# Fitting a nanobody to an acidic site on a bacterial toxin

This site on a bacterial toxin mixes acidic side chains with hydrophobic ones and exposed backbone. A binder must cover the nonpolar surface while finding partners for the polar groups it shields from water.

Target sequence: MDIHHTARRHGIDDETILHAINHALTVIDLEPDADPPKVLAIGPDHAGNLLEIVWLELAEGAELVIHAMPLRQVFYDLLGPPREDTL

Starting nanobody: EVQLVESGGGLVKPGGSLRLSCAASGFTSYPRAMAWFRQAPGKEREFVSKIDIHGNTYYADSVKGRFTISRDNAKNSLYLQMNSLRAEDTAVYYCARNAVRNGEPLKIWGQGTLVTVSS

Folding the sequences together gives this model.
Amino acid sequence: MDIHHTARRHGIDDETILHAINHALTVIDLEPDADPPKVLAIGPDHAGNLLEIVWLELAEGAELVIHAMPLRQVFYDLLGPPREDTL
Amino acid sequence: EVQLVESGGGLVKPGGSLRLSCAASGFTSYPRAMAWFRQAPGKEREFVSKIDIHGNTYYADSVKGRFTISRDNAKNSLYLQMNSLRAEDTAVYYCARNAVRNGEPLKIWGQGTLVTVSS
């Protein structure tokens, strides 16, 4: 997994980004019609603060992180309990 | 574009077994939560089983002990092993996973695979 410089714009270093991805609480397709596909992960830094991280799923299994920052409130609903349809 | 394609459905006698597969498009090192649903004729689509991003599995009461969900991350595939099949298991089976589009939650669905349990 590679990290694009745009992912560093909010001061989250590369090691912290990778830590949050590896400990993600949720991983969801973001804009499933996109080309390349985008993926959203929500995971903690080393202190337990939640981060939002977006990467592209490129050709040949390559993955490029393009966004990382503290979790914005707009995404809090993605952490809720399962709904009636259990997803 | 993310696509899900189910396979493995067919005709089986009561007490028999089938294994369903769901192939997801693309490559991933980071598994998604995924689920199986089914829809019998004239009924609403109902939950069957799910596996979360950590590999924890969950089952509807009606299939617990008979069905087993599993995932193969290397093949980007989801499976449903169905044992001790009954006539009431007759349905079109769908795999699904969560997505977001324009800030709105939605499910990505496959086209379905038909399972018929009949004498």

All structures and outcomes here are computed predictions, and none comes from an experiment. Each round alters the parent, the best design so far, and its substitutions carry forward only if the variant is superior. Residues are numbered sequentially along each chain, and CDR1 to CDR3 are the nanobody's binding loops.

## Round 1: R32I

In CDR1, R32 forms salt bridges with target D29 and E57 and rests against V27 and V39. With isoleucine here, the design is far inferior by the score. No reliable binding arrangement emerges, plausibly because a hydrocarbon side chain cannot partner either carboxylate.

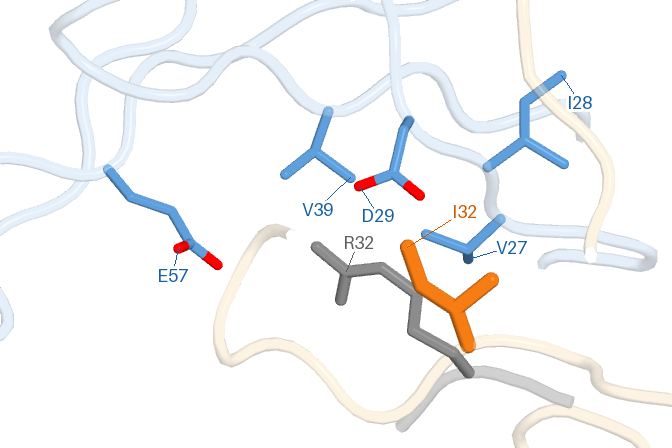
R32I, with the old side chain gray, the new one orange, and target V27, D29, V39 and E57 blue. Here and below, any dashes link polar atoms that lie close in one sampled model; some don't hold up in repeat predictions, and the text doesn't count them.

## Round 2: N102E

N102, in CDR3, hydrogen-bonds through its backbone to target E31. The glutamate variant is superior by the score and becomes the parent. The bond persists and binder F47 gains contact with target E84, but the local contacts do not explain the improvement.

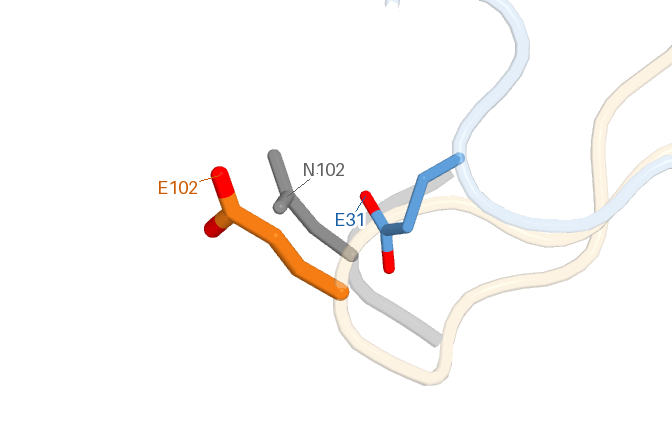
N102E beside target E31.

## Round 3: S29Y and R97N

Binder S29 grazes target E63, while R97 in CDR3 forms a salt bridge with target D29. By the score, the pair is far inferior. Y29 only brushes target E57 and G61, and N97 offers D29 a neutral hydrogen bond. Lost charge pairing is a likely cause, though the tyrosine may contribute.

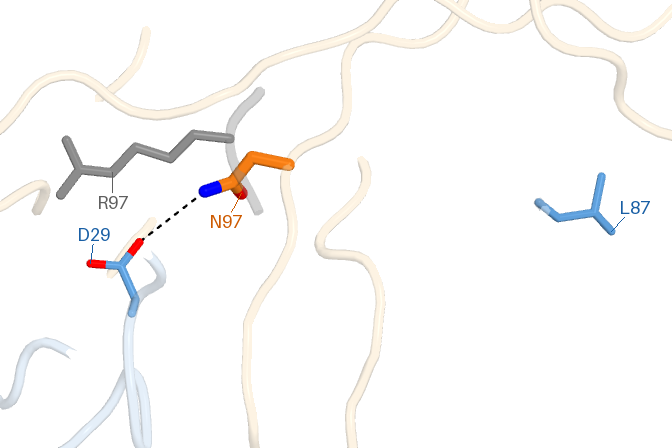
R97N with target D29 and L87.

## Round 4: Y30S and A33P

In CDR1, Y30 lies against target M1, I21, W55 and E63, and A33 against target L87. This variant proves far inferior by the score. S30 scarcely reaches target V27, while P33 meets I28. Serine probably leaves the patch uncovered, and proline may also distort the loop.

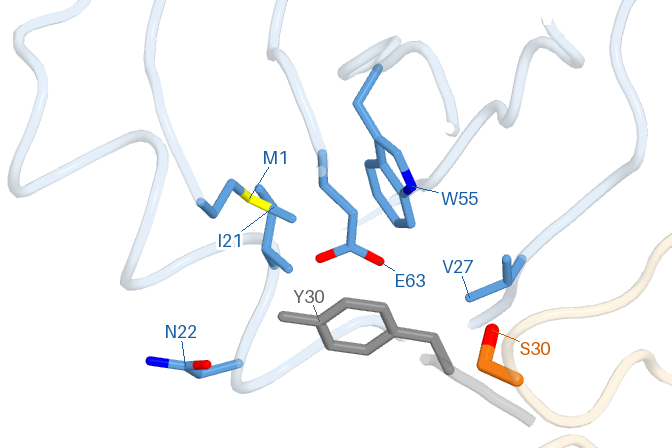
Y30S among target M1, I21, W55 and E63.

## Round 5: I53F

I53, in CDR2, sits against target L25 and T26. Phenylalanine makes the design far inferior by the score. The ring contacts target A24 and V27 instead, and CDR1 loses contacts with target G61 and L87, suggesting that the extra bulk disturbs neighbouring packing.

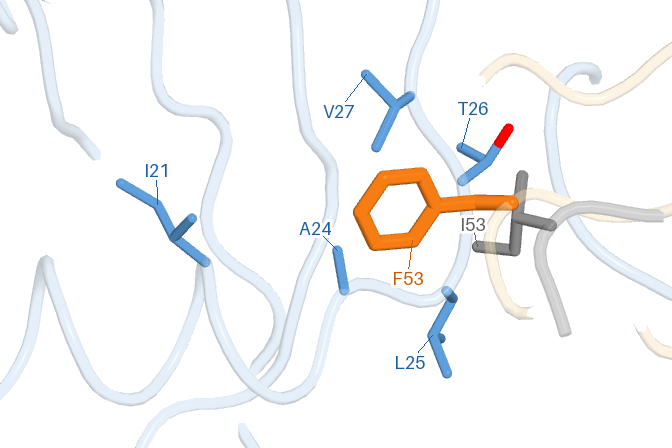
I53F beside target A24, L25, T26 and V27.

## Round 6: K50Y and K107R

Both lysines hydrogen-bond to backbone in the target's tail: K50 of CDR2 at R83, and K107 of CDR3 at D85. K50 also touches target L87. The result is inferior by the score. Y50 bonds to the backbone of target G80 and lies along G80 to P82, while R107 skims P82 and R83. The binder shifts, perhaps because the lysines help to position it.

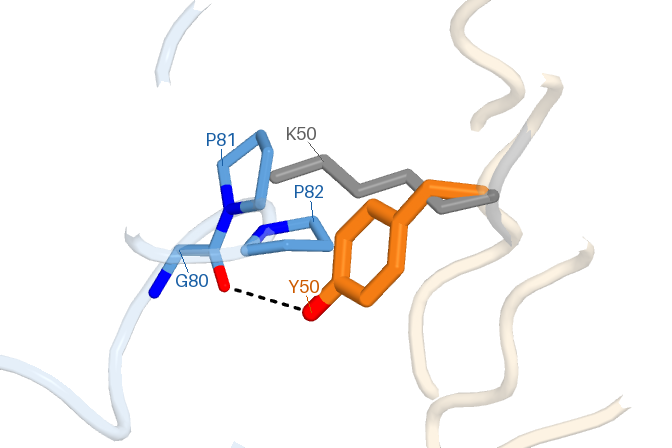
K50Y near target G80, P81 and P82, with the old binder overlaid on the new pose.

## Round 7: Y30S and R101A

Binder Y30 covers the patch around target W55, and R101 in CDR3 touches target P32 and pairs with D33. Shortening both gives a design far inferior by the score. Each new residue makes only glancing contacts, so lost packing, the lost salt bridge or both could be responsible.

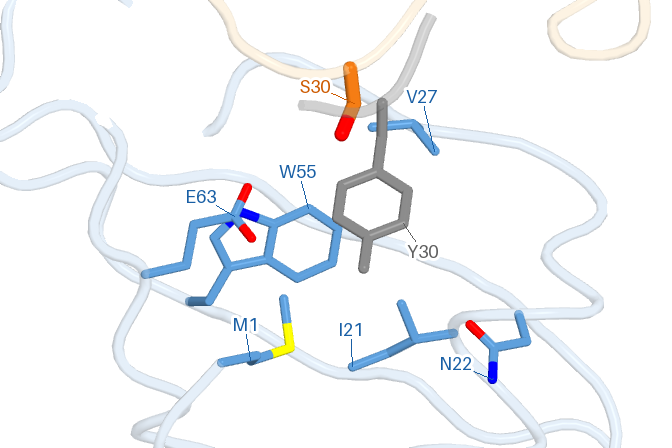
Y30S with target I21, V27, W55 and E63.

## Round 8: Y30R and P105L

Binder Y30 contacts target M1, I21, W55 and E63, whereas P105 in CDR3 has no lasting partner. The variant is superior by the score, and both substitutions carry forward. R30 stays against target W55 and adds a salt bridge to E63, L105 reaches target L78, and binder S29 gains hydrogen bonds to target W55 and E57. Unlike serine, arginine seems long enough to stand in for tyrosine, although the gain could come from either substitution.

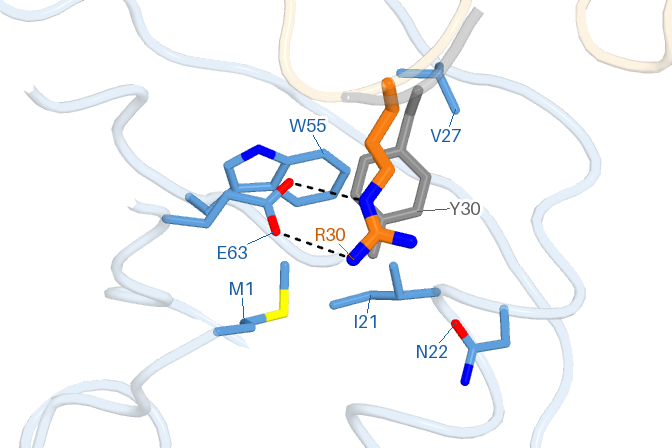
Y30R among target I21, N22, W55 and E63.

## Round 9: V100N

V100, in CDR3, pairs its backbone with that of target D29 and E31 and nestles against I28, L30 and L78. Asparagine is inferior by the score. It keeps the backbone bonds and touches target L30 and F75, but gives up I28 and L78. A polar amide probably suits this hydrophobic cluster poorly.

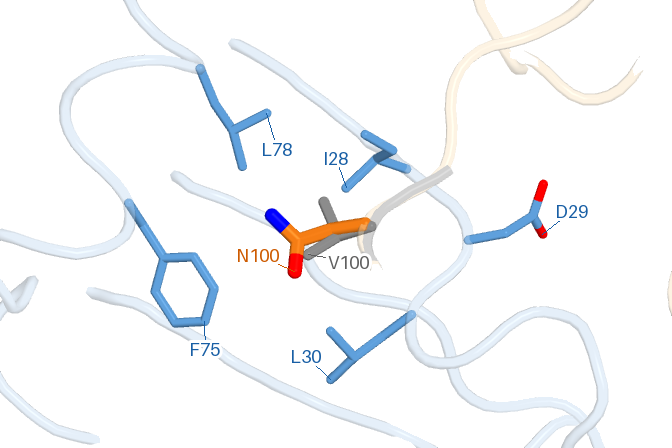
V100N with target I28, L30, F75 and L78.

## Round 10: R101G and G103Y

Binder R101 engages target P32 and D33, while nearby G103 makes no stable contact. By the score, the combination is inferior. Y103 finds target V74 and F75, but G101 holds nothing, and binder E102 loses its bond to target E31. The new packing apparently fails to offset these losses.

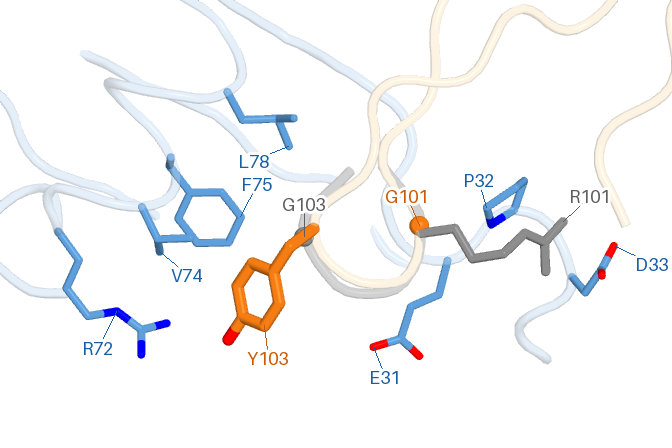
G103Y and R101G near target P32, D33, V74 and F75.

## Round 11: R97G

Binder R97 pairs with target D29. Glycine leaves the design far inferior by the score, with no dependable model of the complex. This single substitution shows that the arginine matters to the prediction, probably through its salt bridge, though glycine may also loosen the loop.

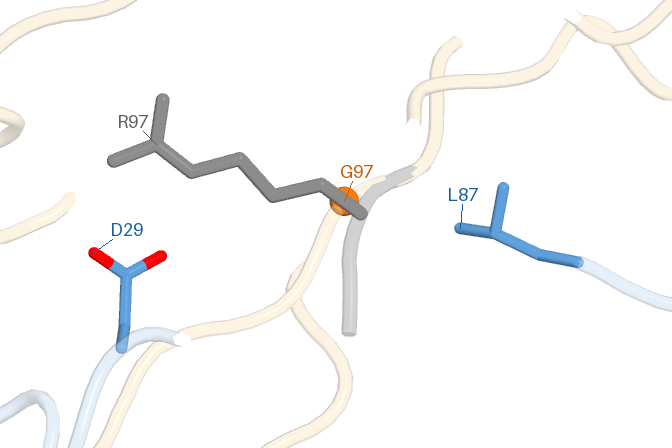
R97G near target D29 and L87, with the variant overlaid on the parent's pose.

## Round 12: H54Y and V100I

H54 in CDR2 grazes target A24, and binder V100 contacts target I28, L30 and L78. Superior by the score, this variant becomes the parent. Y54 hydrogen-bonds to the backbone of A24, while I100 keeps valine's contacts and adds target F75. Fuller packing, the new bond or both may account for the gain.

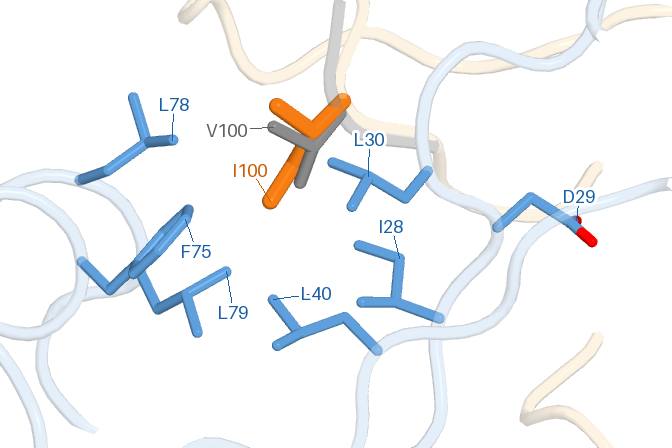
V100I among target I28, L30, F75 and L78.

## Round 13: Y54K and N98Y

Binder Y54 bonds to the backbone of target A24, and N98 in CDR3 lies against target I28 and L87. The pair is inferior by the score. K54 loses that bond. Y98 adds target T86, yet binder A35 parts from L87. The missing bond or crowding by the ring may be the cause.

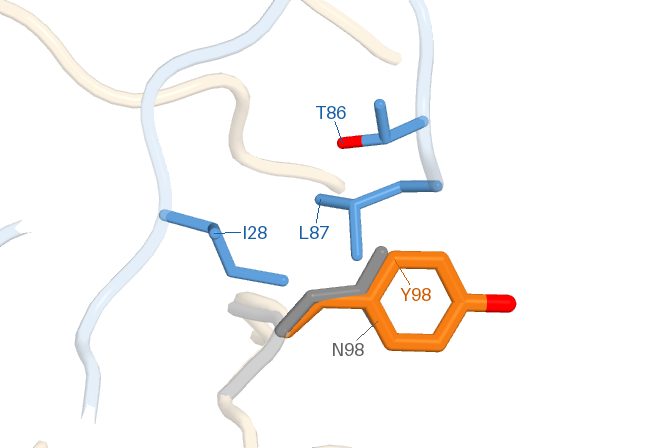
N98Y with target I28, T86 and L87.

## Round 14: N98L and R101A

Binder N98 touches target I28 and L87, and R101 engages target P32 and D33. Replacing both yields a design inferior by the score. The binder shifts, with L98 merely brushing target I28 and D29, and A101 brushing P32. Losing the salt bridge to D33 is a plausible cause, but leucine's effect cannot be separated from it.

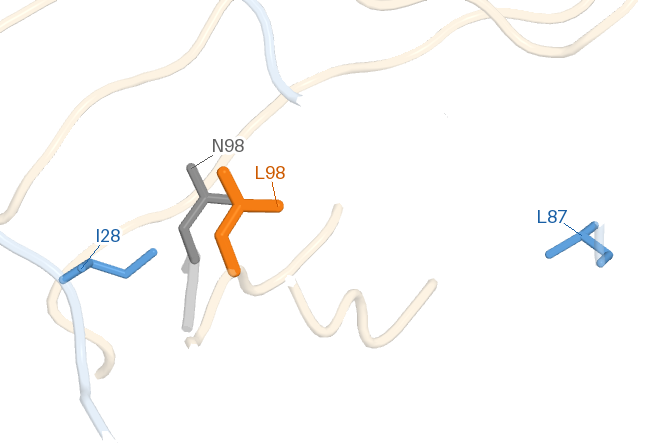
N98L beside target I28 and L87.

## Round 15: A35I and R97N

A35 in CDR1 rests on target L87, and binder R97 pairs with target D29. The variant is far inferior by the score. I35 leaves L87 and just reaches target D85, while N97 hydrogen-bonds to D29. As in round 3, a neutral bond seems a poor replacement for a salt bridge.

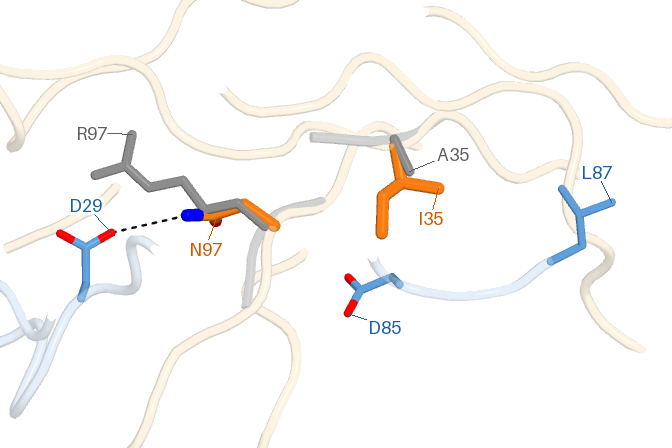
R97N and A35I with target D29, D85 and L87.

## Round 16: R32Y and Y54F

Binder R32 bridges target D29 and E57, and Y54 bonds to the backbone of target A24. By the score, this design is inferior. Y32 contacts target V27 and I28 and hydrogen-bonds to E57, but both salt bridges vanish. F54, lacking a hydroxyl, leans on target L25 instead. Nonpolar contact appears not to repay the polar losses.

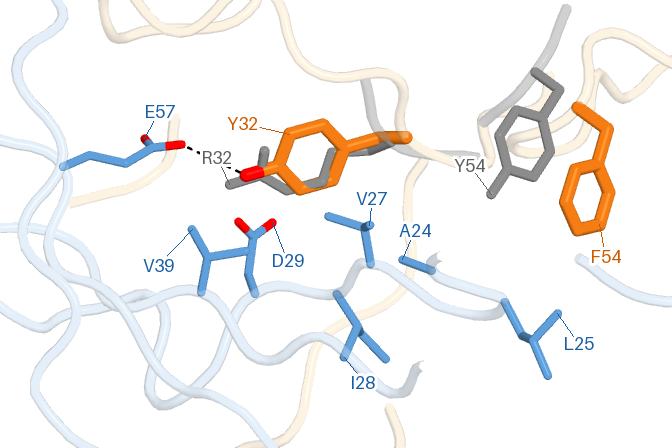
R32Y and Y54F near target A24, L25, D29 and E57.

## Round 17: F27P and T28A

In CDR1, F27 touches target G61 and T28 grazes target E57. The variant is about level by the score, so the parent stays. P27 meets E57 and A28 has no steady partner, suggesting that these positions contribute little.

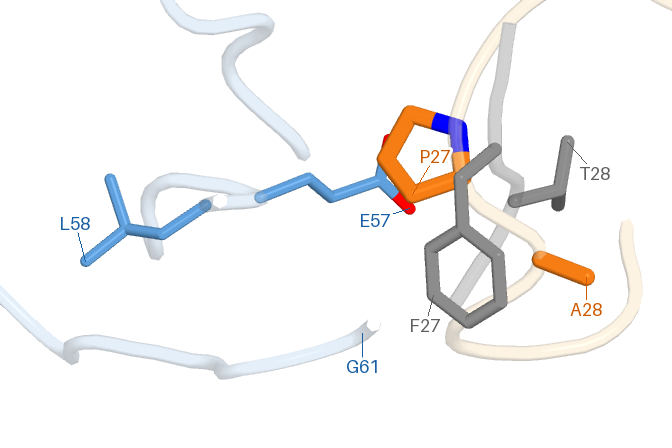
F27P and T28A with target E57, L58 and G61.

## What this target wants from a binder

The best design comes from round 12 and carries Y30R, H54Y, V100I, N102E and P105L. It is far superior to the starting nanobody by the score, and its interface is predicted with confidence.

Final nanobody: EVQLVESGGGLVKPGGSLRLSCAASGFTSRPRAMAWFRQAPGKEREFVSKIDIYGNTYYADSVKGRFTISRDNAKNSLYLQMNSLRAEDTAVYYCARNAIREGELLKIWGQGTLVTVSS

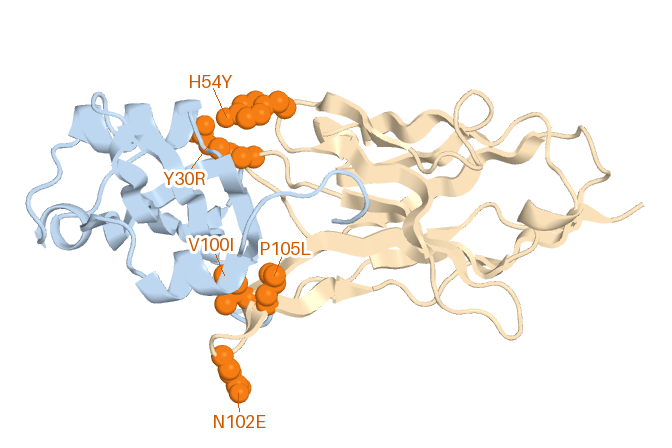
The final complex, with the target pale blue, the binder pale orange and side chains that differ from the start as orange spheres.

The predictions favor arginine at binder positions 32 and 97, both paired with target D29, and R32 also with E57. At binder position 100 they favor a branched hydrophobic side chain against target I28, L30, F75 and L78, alongside backbone pairing. Glutamate is preferred to asparagine at 102, for unclear reasons.

Paired substitutions give weaker support for a long side chain at binder position 30 reaching target W55 and E63, R101 beside target D33, Y54 bonding to target A24, L105 against target L78, and lysines facing the target's tail.

The predictions argue against removing those arginines, making position 100 polar, shrinking position 30 or placing a bulky ring at 53. Added hydrophobic contact is expected to help most when the existing salt bridges stay intact.